User: The site I want to bind is chemically mixed. Its helices carry acids and bases close together, with small greasy patches between them, and a strand edge runs alongside. A binder has to cover the grease without stranding a charge. The target is an antibiotic biosynthesis monooxygenase family protein from Tahibacter, and the starting binder is a 79-residue minibinder.
Target sequence: MSADGEIHITIWEFQVPEEHREAFEKHYGPNGTWAALFRRGEGHLGTSLLRNTDAPGRYFTIDRWQSESHYAAFRQAYATQYQAIDQICEELTAGEHHIGTFIDIQ
Starting binder: EKEIKEKGKKSKKTKKNSSIKTIIRKMIKAIRAFLRKFFNDDDDHDDDDKVEDIVAFLDLMIDMFRPVIRKLRRMRKQQ

A model of the two together, with the target as the first chain:
């Protein structure tokens, strides 16, 4: 990987009630609804879903993008569809927190 | 004249209990957004990609219907 390709990572944290965890894991996982949307964006490299072992119902999503520009282009191109899916999916969660966007230092 | 007692405006008022009307309205909005993108986009995506997008969207709608039905059943029994 050349120095020009700074991988950008977005991380979100979620609190999910027990009754919604099965659906949440299905739709937020690497083969779920969000990953399918993100896959439409050039430069999306994949989605990881992490479940906290010590606090059931606490999850993190990690999305990797080839660059900040790829991520920005996706946000612009798919903003309406993103928002529509987001307002539905927020019914699955009790809390959502944007941890941030990071550069993967190699 | 706006009362001065703003005592209830704490920021942790994250309402988690959306009404059934609100949930259905959100679902309709999501369906409209999906259909607009699917039909009006000049996108040359592979047919297999389009099918996967439809399946993922439909799976989300199905999973949202379950809690709506459960809420409706509870409301009828509480009359």
């Amino acid at each position: 990987m050349s120095a020009d390709g700074e991988i950008h990572i977005t991380i979100w944290e979620f609190q999910v009630p027990e009754e919604h965890r099965e659906a949440f894991e299905k739709h937020y996982g690497p083969n779920g609804t969000w990953a399918a949307l993100f896959r439409r964006g050039e430069g999306h490299l994949g989605t990881s879903l992490l479940r906290n072992t010590d606090a059931p119902g606490r999850y993190f999503t990690i999305d990797r993008w080839q660059s900040e520009s790829h991520y920005a282009a996706f946000r612009q191109a798919y903003a309406t569809q993103y928002q529509a899916i987001d307002q539905i999916c927020e019914e699955l969660t009790a809390g959502e927190h944007h941890i941030g966007t990071f550069i993967d230092i190699q | 004249e706006k009362e001065i007692k703003e005592k209830g405006k704490k920021s942790k008022k994250t309402k988690k209990n959306s009404s059934i009307k609100t949930i259905i309205r959100k679902m309709i909005k999501a369906i409209r957004a999906f259909l607009r993108k699917f039909f009006n986009d000049d996108d040359d995506h592979d047919d297999d990609d389009k099918v996967e997008d439809i399946v993922a969207f439909l799976d989300l709608m199905i999973d949202m219907f379950r809690p709506v039905i459960r809420k409706l059943r509870r409301m009828r029994k509480q009359q």
What holds the two together at the outset?

Advisor: Mostly two binder helices. In the second, Leu60 lies against target His27, Ile88 and Cys89, while Asp59 and Asp63 form salt bridges (pairings of opposite charge) with target Lys26. Glu52 and Asp53 pair with target Arg39 and Arg40. In the first, Ile23 and Met27 rest on target Glu91 and Ile88, and Lys26 pairs with target Glu90 and Glu91. Everything said here about structures and effects is a structural model's computed prediction, likely but not verified by experiment.

User: Take H45F + D53S + L60A as the first step, with one mutation in a loop and two in helix 2. Would they likely compromise the hold of the binder on the target?

Advisor: Yes, the hold is predicted to weaken, so the running best remains the starting design. His45 had no steady contact with the target, but Asp53 paired with target Arg40 and Leu60 covered His27, Ile88 and Cys89. The model finds no trustworthy placement for the variant. A likely reason is that serine lacks the charge and alanine much of the greasy bulk, though the three mutations can't be separated.

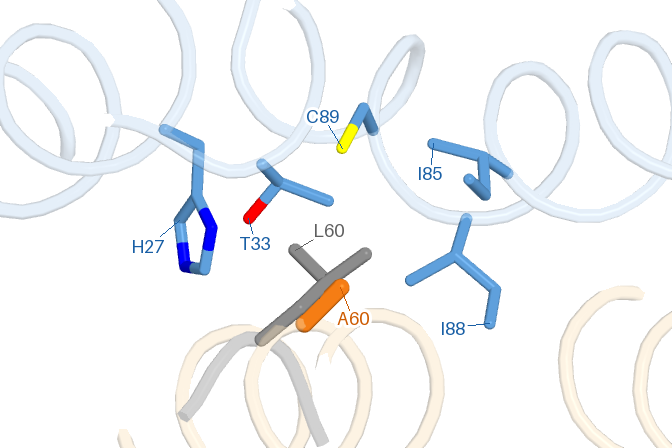
L60A beside target His27, Thr33, Ile85, Ile88 and Cys89, with the old side chain in gray, the new one in orange and the target in blue. Here and below, any dashes link polar atoms that lie close in one sampled model; the discussion ignores those that don't recur across predictions.

User: Next, I23G + E52D + D59M, the first in helix 1 and the others in helix 2. Would this variant bind the target better or worse than the running best?

Advisor: Worse, by prediction, and the starting design stays in place. Ile23 rested on target Glu91, Glu52 paired with Arg39, and Asp59 paired with Lys26. No reliable pose emerges for the variant, so its new contacts can't be read. Methionine can't supply the negative charge that answered Lys26, and glycine has no side chain to replace isoleucine's; either loss may contribute.

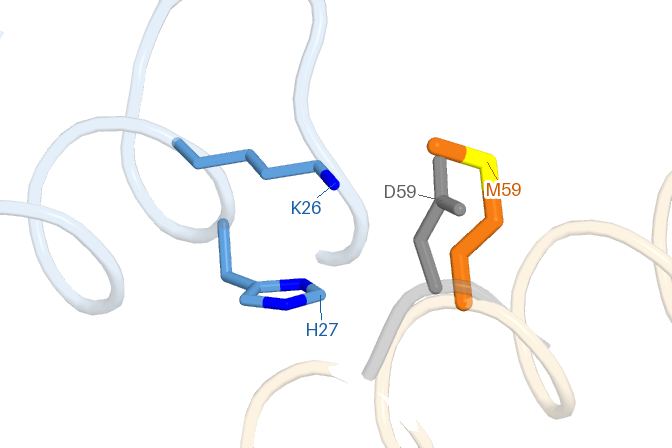
D59M, with target Lys26 and His27 drawn.

User: Where does S18N + L60K stand relative to the running best in terms of binding the target? Position 18 is in the loop before helix 1, and 60 is in helix 2.

Advisor: Behind it, the model expects, so neither mutation is kept. Ser18 had a hydrogen bond to target Glu91, and Leu60 sat against His27, Ile88 and Cys89. The variant's placement is again too uncertain to read. A charged lysine is probably a poor substitute for leucine beside Ile88, but the serine change came with it and may share the blame.

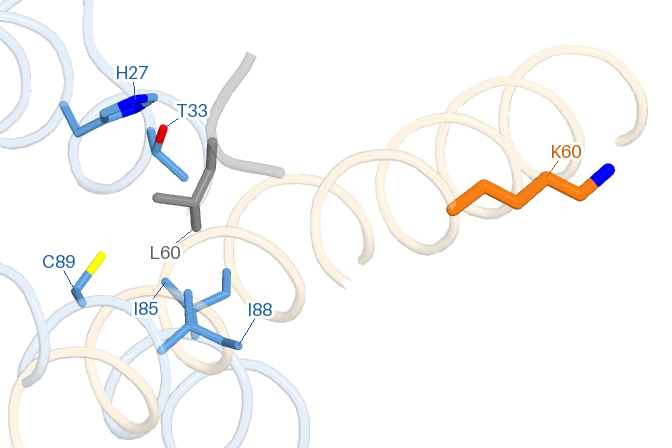
L60K laid onto the earlier design's pose, near target His27, Thr33, Ile85, Ile88 and Cys89.

User: Now M27R + E52F + D63N, with position 27 in helix 1 and the other two in helix 2. Would this step likely compromise the hold?

Advisor: Yes, it probably would, and the running best is unchanged. Met27 lay on target Ile88, and Glu52 paired with Arg39. Asp63 touched Ala23 and His27, with a salt bridge to Lys26 and a hydrogen bond to His27. The model offers no dependable pose for the variant. Asparagine is neutral, so it can't keep the salt bridge to Lys26; that is one plausible cause among three mutations.

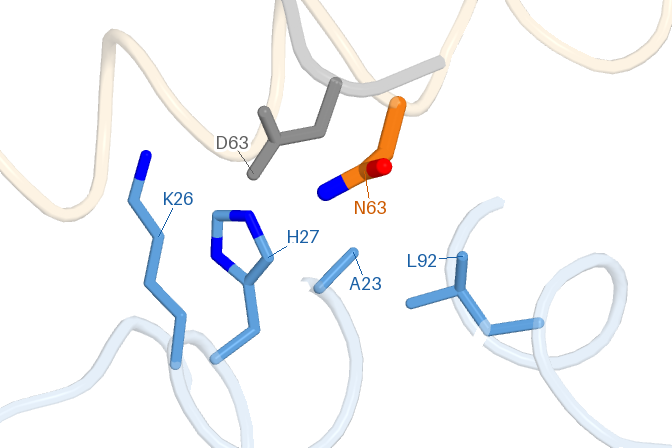
D63N laid onto the earlier design's pose, with target Ala23, Lys26, His27 and Leu92.

User: Consider M27F + R36F + E52M. Positions 27 and 36 are in helix 1, and 52 is in helix 2. Would this variant bind better or worse than the running best?

Advisor: Neither; the two are predicted to bind about equally, and the starting design is retained. Phe27 still rests on target Ile88, as Met27 did, which suits one greasy side chain replacing another. Position 36 has no steady contact before or after. Met52 loses the salt bridge to target Arg39, yet the predicted hold doesn't suffer overall. The pose also shifts, so the separate effects stay hidden.

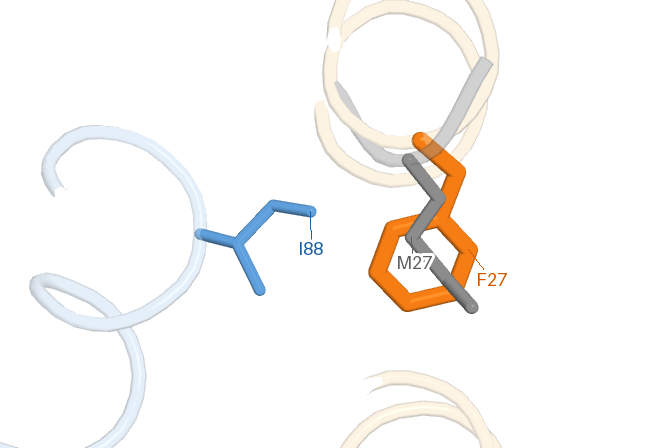
M27F beside target Ile88.

User: Please tell me where K12R stands relative to the running best. It is a single mutation in the binder's leading loop.

Advisor: Level with it, according to the model, so arginine isn't carried forward at this step. Lys12 had no steady contact with the target, and Arg12 only grazes target Glu96 and His97. The positive charge is kept, and so slight a new contact probably adds little.

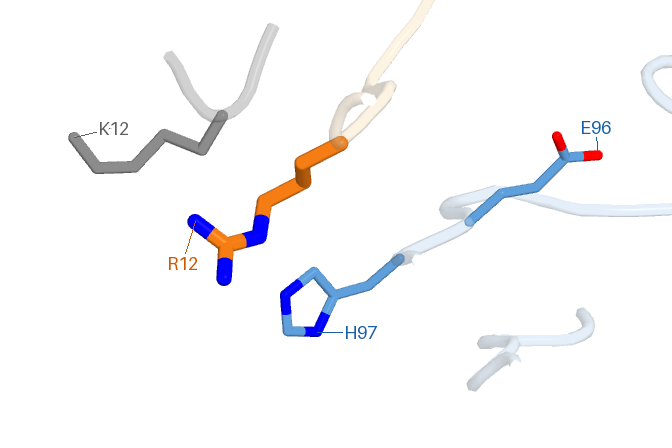
K12R near target Glu96 and His97, with the old binder laid onto the new pose.

User: What about D59A + L60E, two neighbors in helix 2? Would they likely compromise the hold?

Advisor: Yes, a weaker hold is predicted, and the running best stays as it was. Asp59 paired with target Lys26, while Leu60 covered His27, Ile88 and Cys89. The variant has no pose worth trusting. Alanine removes a useful negative charge, and glutamate puts one where a greasy side chain had been. Both changes could plausibly hurt, and this step can't apportion the loss.

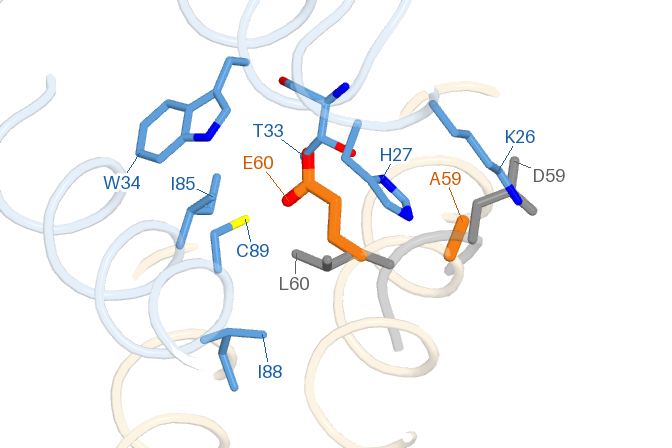
D59A and L60E laid onto the earlier design's pose, around target Lys26, His27, Thr33, Trp34, Ile85, Ile88 and Cys89.

User: Would K29L + F34T, both in helix 1, bind the target better or worse than the running best?

Advisor: About the same, on the model's estimate, so the starting design is kept. Lys29 rested on target Gln87; Leu29 makes only a light touch there. Position 34 has no steady contact with either side chain. The lost contact was modest and involved no salt bridge, which may be why little changes.

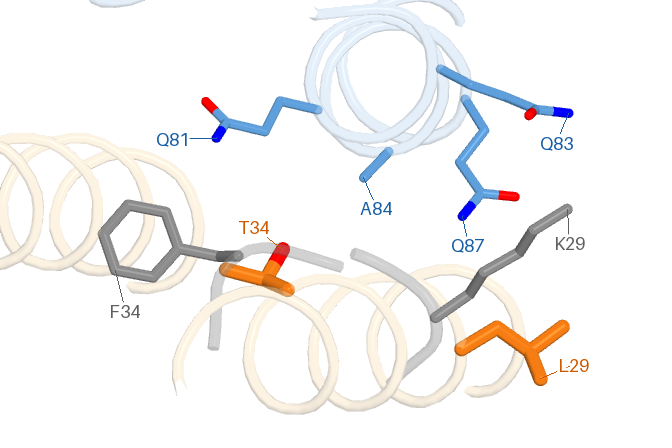
K29L and F34T, with target Gln81, Gln83, Ala84 and Gln87.

User: Where does K37R + L60Q + D63N stand relative to the running best? Position 37 is near the end of helix 1; the others are in helix 2.

Advisor: Behind it, as modelled, and all three mutations are dropped. Lys37 lay against target Gln81, Leu60 against His27, Ile88 and Cys89, and Asp63 paired with Lys26 and hydrogen-bonded to His27. The variant's pose can't be relied on. Polar glutamine is likely a weak replacement for greasy leucine, and asparagine lacks aspartate's charge, but the contributions remain tangled.

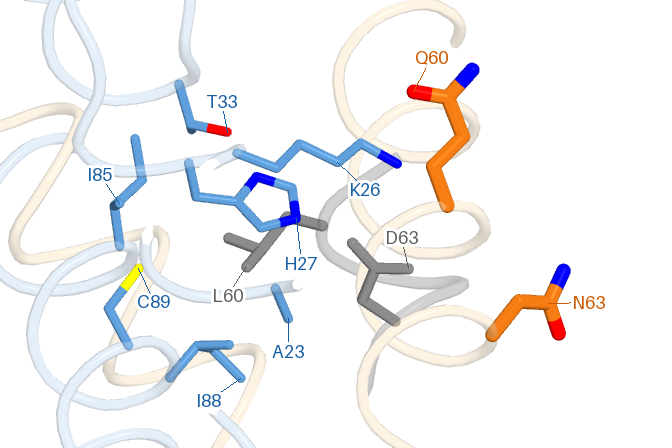
L60Q and D63N laid onto the earlier design's pose, with target Ala23, Lys26, His27, Thr33, Ile85, Ile88 and Cys89.

User: Next is K7G + D49Q, one in the leading loop and one in helix 2. Would this pair likely compromise the hold?

Advisor: Unlikely; the hold is predicted to tighten, and both mutations are carried forward into a new running best. Yet neither position has a steady contact with the target before or after. Elsewhere, Leu60 gains contact with target Thr33, while Ala30 loses its contact with Ile88. Those small trades don't clearly explain the gain.

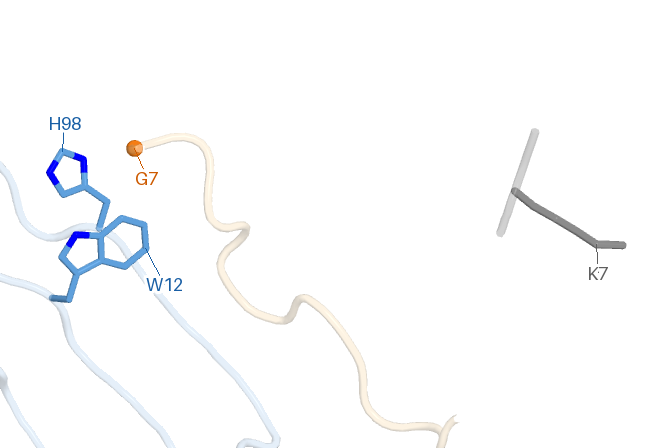
K7G with target Trp12 and His98, the old binder laid onto the new pose.

User: On that background, would K10T + K12R + P67I bind better or worse than the running best? Two are in the leading loop, and 67 is in helix 2.

Advisor: Better, and by a large predicted margin, so all three are carried forward. Pro67 had no steady contact in the running best, whereas Ile67 rests on target His20. Lys10's faint touch on His97 goes, and Arg12 makes a similar one. The pose shifts too: Asp63 gains Ala23 but loses its contact with His27, Met64 leaves Glu91, and Arg66 comes near Lys26, a like charge. The larger greasy surface at 67 may help, but no step tests it alone.

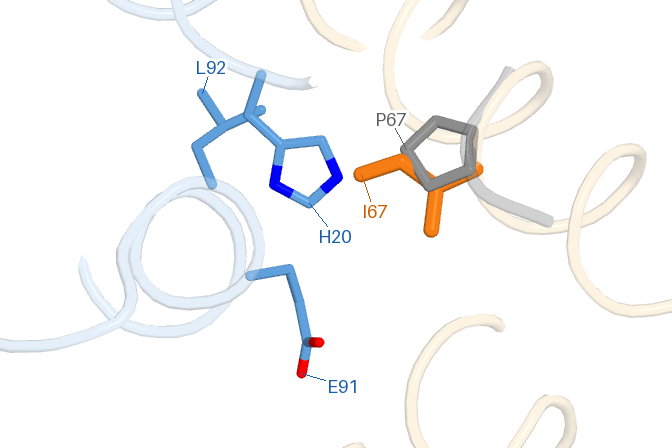
P67I, with target His20, Glu91 and Leu92.

User: Where does D53L stand relative to this new running best? It is a lone mutation in helix 2.

Advisor: Ahead of it, by prediction, and Leu53 is carried forward. Asp53 had a salt bridge with target Arg40. Leu53 gives that up and instead lies against Ala36, Leu37 and Arg40. Nearby, Glu52 gains Ala36, Ala56 gains Thr33, and Met64 trades Leu92 for Glu91, while the side chain of Lys26 loses a hydrogen bond to the backbone of Gln87. The likely reason is that leucine covers the greasy patch of Ala36 and Leu37 better than a charged aspartate could.

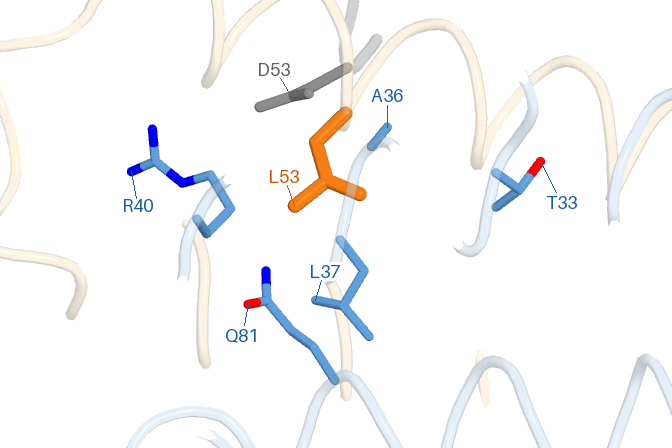
D53L, with target Thr33, Ala36, Leu37, Arg40 and Gln81.

User: Would N17P + K26R likely compromise the hold? Position 17 is in the loop before helix 1, and 26 is within that helix.

Advisor: Unlikely; the hold probably stays the same, and the running best keeps Asn17 and Lys26. Lys26 paired with target Glu91, touched Gln87 and made a backbone hydrogen bond to Gln87. Arg26 rests on Gln87 and Ile88 without that salt bridge. Pro17 brushes Glu91, and Lys37 gains Tyr78. These gains may offset the losses.

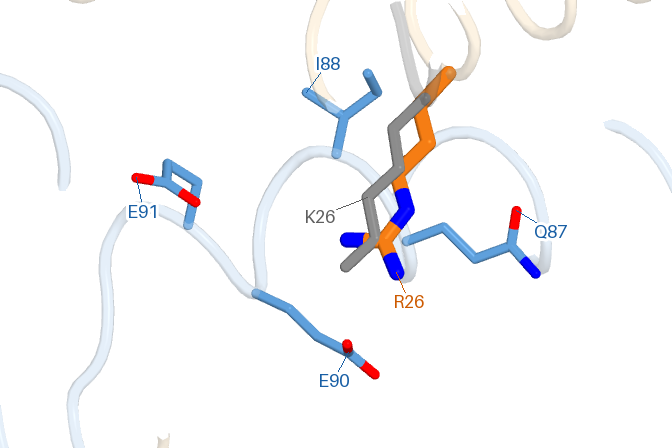
K26R, with target Gln87, Ile88, Glu90 and Glu91.

User: Would K2E + I69V bind better or worse than the running best? One is near the start of the chain, the other late in helix 2.

Advisor: Neither; they are computed to be about equal, so the mutations aren't adopted. Neither position steadily meets the target, before or after. Elsewhere, Lys13 gains a salt bridge with target Glu90 and Phe34 gains contact with Ala84, but these don't add up to a predicted improvement. The contacts don't say why.

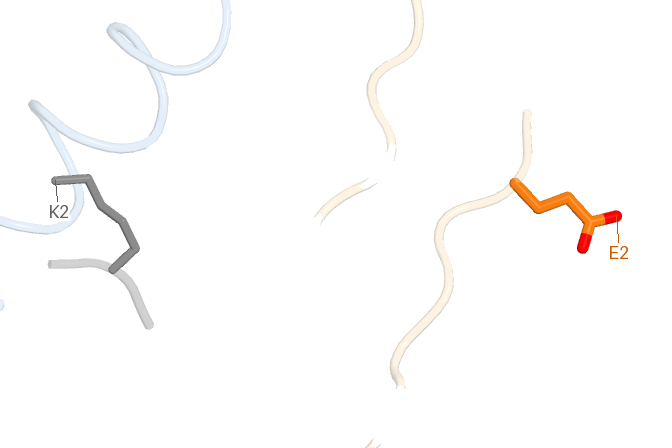
K2E, the old binder laid onto the new pose, with no target residue close enough to be drawn.

User: Please tell me where K9F + I23M stands relative to the running best. Position 9 is in the leading loop, and 23 is in helix 1.

Advisor: Level with it, the model suggests, and neither mutation is kept. Met23 still rests on target Glu91, as Ile23 did; both side chains are greasy and of similar bulk, which probably makes the exchange easy. Phe9 merely skims Trp12 and His98. Met64 gains Leu92, while Lys26 loses contact with Glu91 and Asp63 with Ala23. Arg66 is no longer close to Lys26.

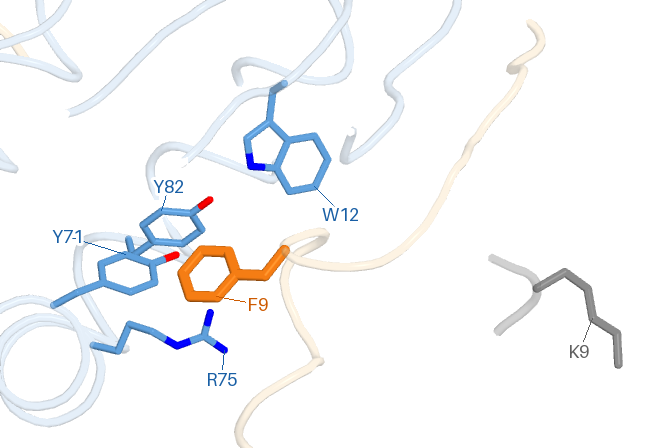
K9F, the old binder laid onto the new pose, with target Trp12, Tyr71, Arg75 and Tyr82.

User: And K9F by itself? Would it likely compromise the hold?

Advisor: Unlikely; the predicted hold stays about the same, and Lys9 remains in the running best. Neither lysine nor phenylalanine makes a steady contact with the target here. An aromatic ring can offer little if it has no settled partner, which is probably the case in this loop.

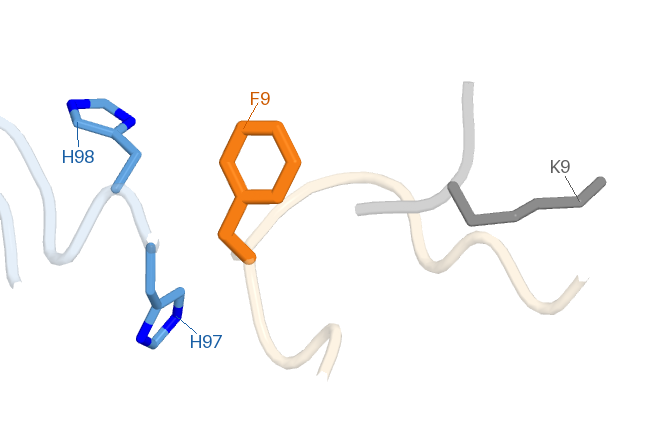
K9F, the old binder laid onto the new pose, with target His97 and His98.

User: Would K9F + D41E, with position 41 in the loop between the helices, bind better or worse than the running best?

Advisor: Neither; the model places them about level, and the running best is unchanged. Phe9 and Glu41 both lack steady contacts, as did the residues they replace. Glu41 also keeps the negative charge of aspartate. Lys26 loses its contact with target Glu91, apparently without much predicted cost.

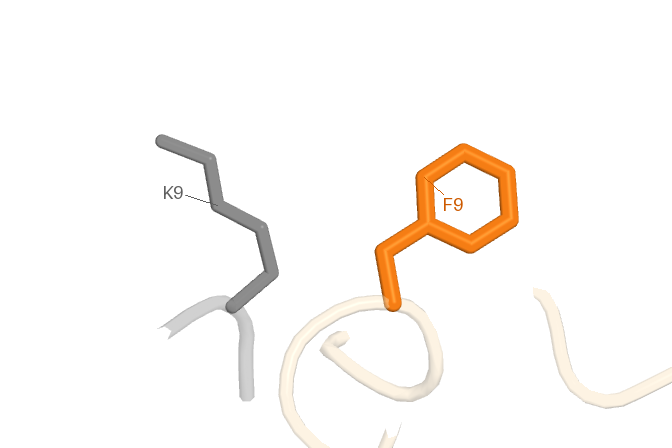
K9F, the old binder laid onto the new pose, with no target residue close enough to be drawn.

User: Where does K9F + S11D + D41E stand relative to the running best? All three are loop positions.

Advisor: Level with it, by prediction, so none is carried forward. Phe9 lightly meets target His97 and His98, while positions 11 and 41 stay without steady contacts. The side chain of Lys26 gains a hydrogen bond to the backbone of Gln87. These changes are probably too slight to shift the balance.

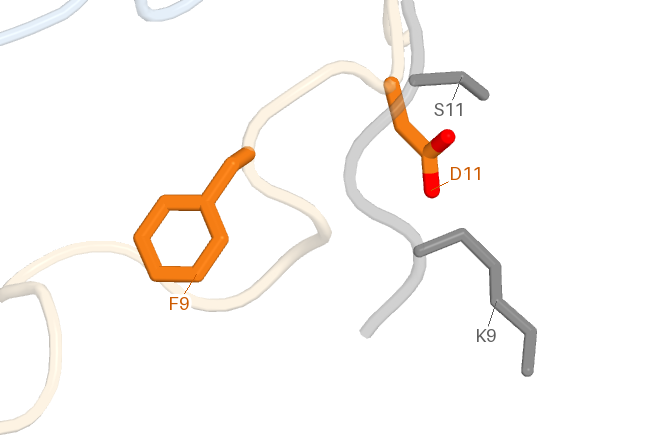
K9F and S11D, the old binder laid onto the new pose, with no target residue close enough to be drawn.

User: Consider I23A + A30K + K37E, all in helix 1. Would they likely compromise the hold?

Advisor: Yes, a weaker hold is predicted, and the running best stands. Ala23 keeps only a faint touch on target Glu91. Lys30 still meets Ala84 and Ile88 and adds Gln87. Glu37 reaches Thr80 and Gln81 but loses the hydrogen bond Lys37 made to the backbone of Ala77. Ser18 and Lys26 also lose hydrogen bonds, to Glu91 and Gln87. New contacts from Phe34 and Phe57, and a salt bridge from Lys71 to Glu91, don't seem to compensate. The smaller side chain at 23 may contribute, but the step doesn't isolate it.

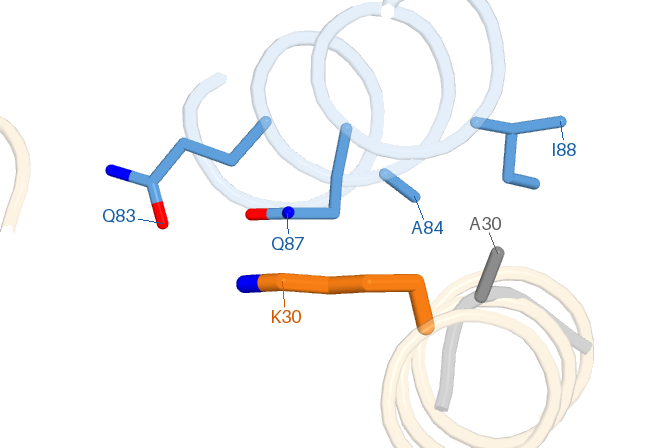
A30K, with target Gln83, Ala84, Gln87 and Ile88.

User: Which design finishes as the overall best?

Advisor: The one reached with D53L, which also carries K7G, D49Q, K10T, K12R and P67I. It is predicted to bind far better than the starting design, with a confidently modelled interface.
Final binder: EKEIKEGGKTSRKTKKNSSIKTIIRKMIKAIRAFLRKFFNDDDDHDDDQKVELIVAFLDLMIDMFRIVIRKLRRMRKQQ

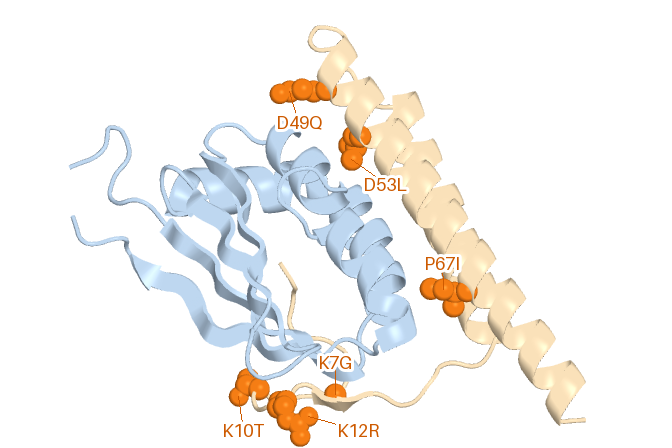
The whole final complex, target in pale blue and binder in pale orange, with the side chains that differ from the start as orange spheres.

User: What, then, does this target want from a binder?

Advisor: The predictions favor a greasy seam along helix 2, flanked by well-placed charges. Leucine at 53 has the clearest support, since it was tested alone: it covers target Ala36 and Leu37. Leucine at 60 sits against His27, Ile88 and Cys89, and alanine, lysine, glutamate and glutamine there all appear in weaker variants, though always with other mutations. Isoleucine at 67 meets His20 and belongs to the step with the largest gain, again in company.

In helix 1, the favored side chains at 23 and 27 are greasy. Methionine at 23 and phenylalanine at 27 appear in variants that hold level, while glycine or alanine at 23 and arginine at 27 appear in weaker ones.

For charge, the predictions favor keeping acids at 59 and 63 to answer target Lys26; every variant that neutralized either was weaker, but none did so alone. A base at 26 suits the acidic Glu91 region, and arginine there looks tolerable. Lysine at 37 seems worth keeping, since arginine and glutamate both came in weaker sets. The case for glutamate at 52 is less certain: it pairs with Arg39, yet methionine came in a variant that held level. Lys15, which pairs with Glu96 and joins the target's strand edge at Ala94, was never varied.

What to avoid, on this evidence, is polar or shrunken side chains at 60 and loss of the acids facing Lys26. Changes at loop positions 9, 11 and 41 offer little predicted return. Positions without contacts aren't always neutral, though: K7G + D49Q is predicted to help for reasons the contacts don't reveal.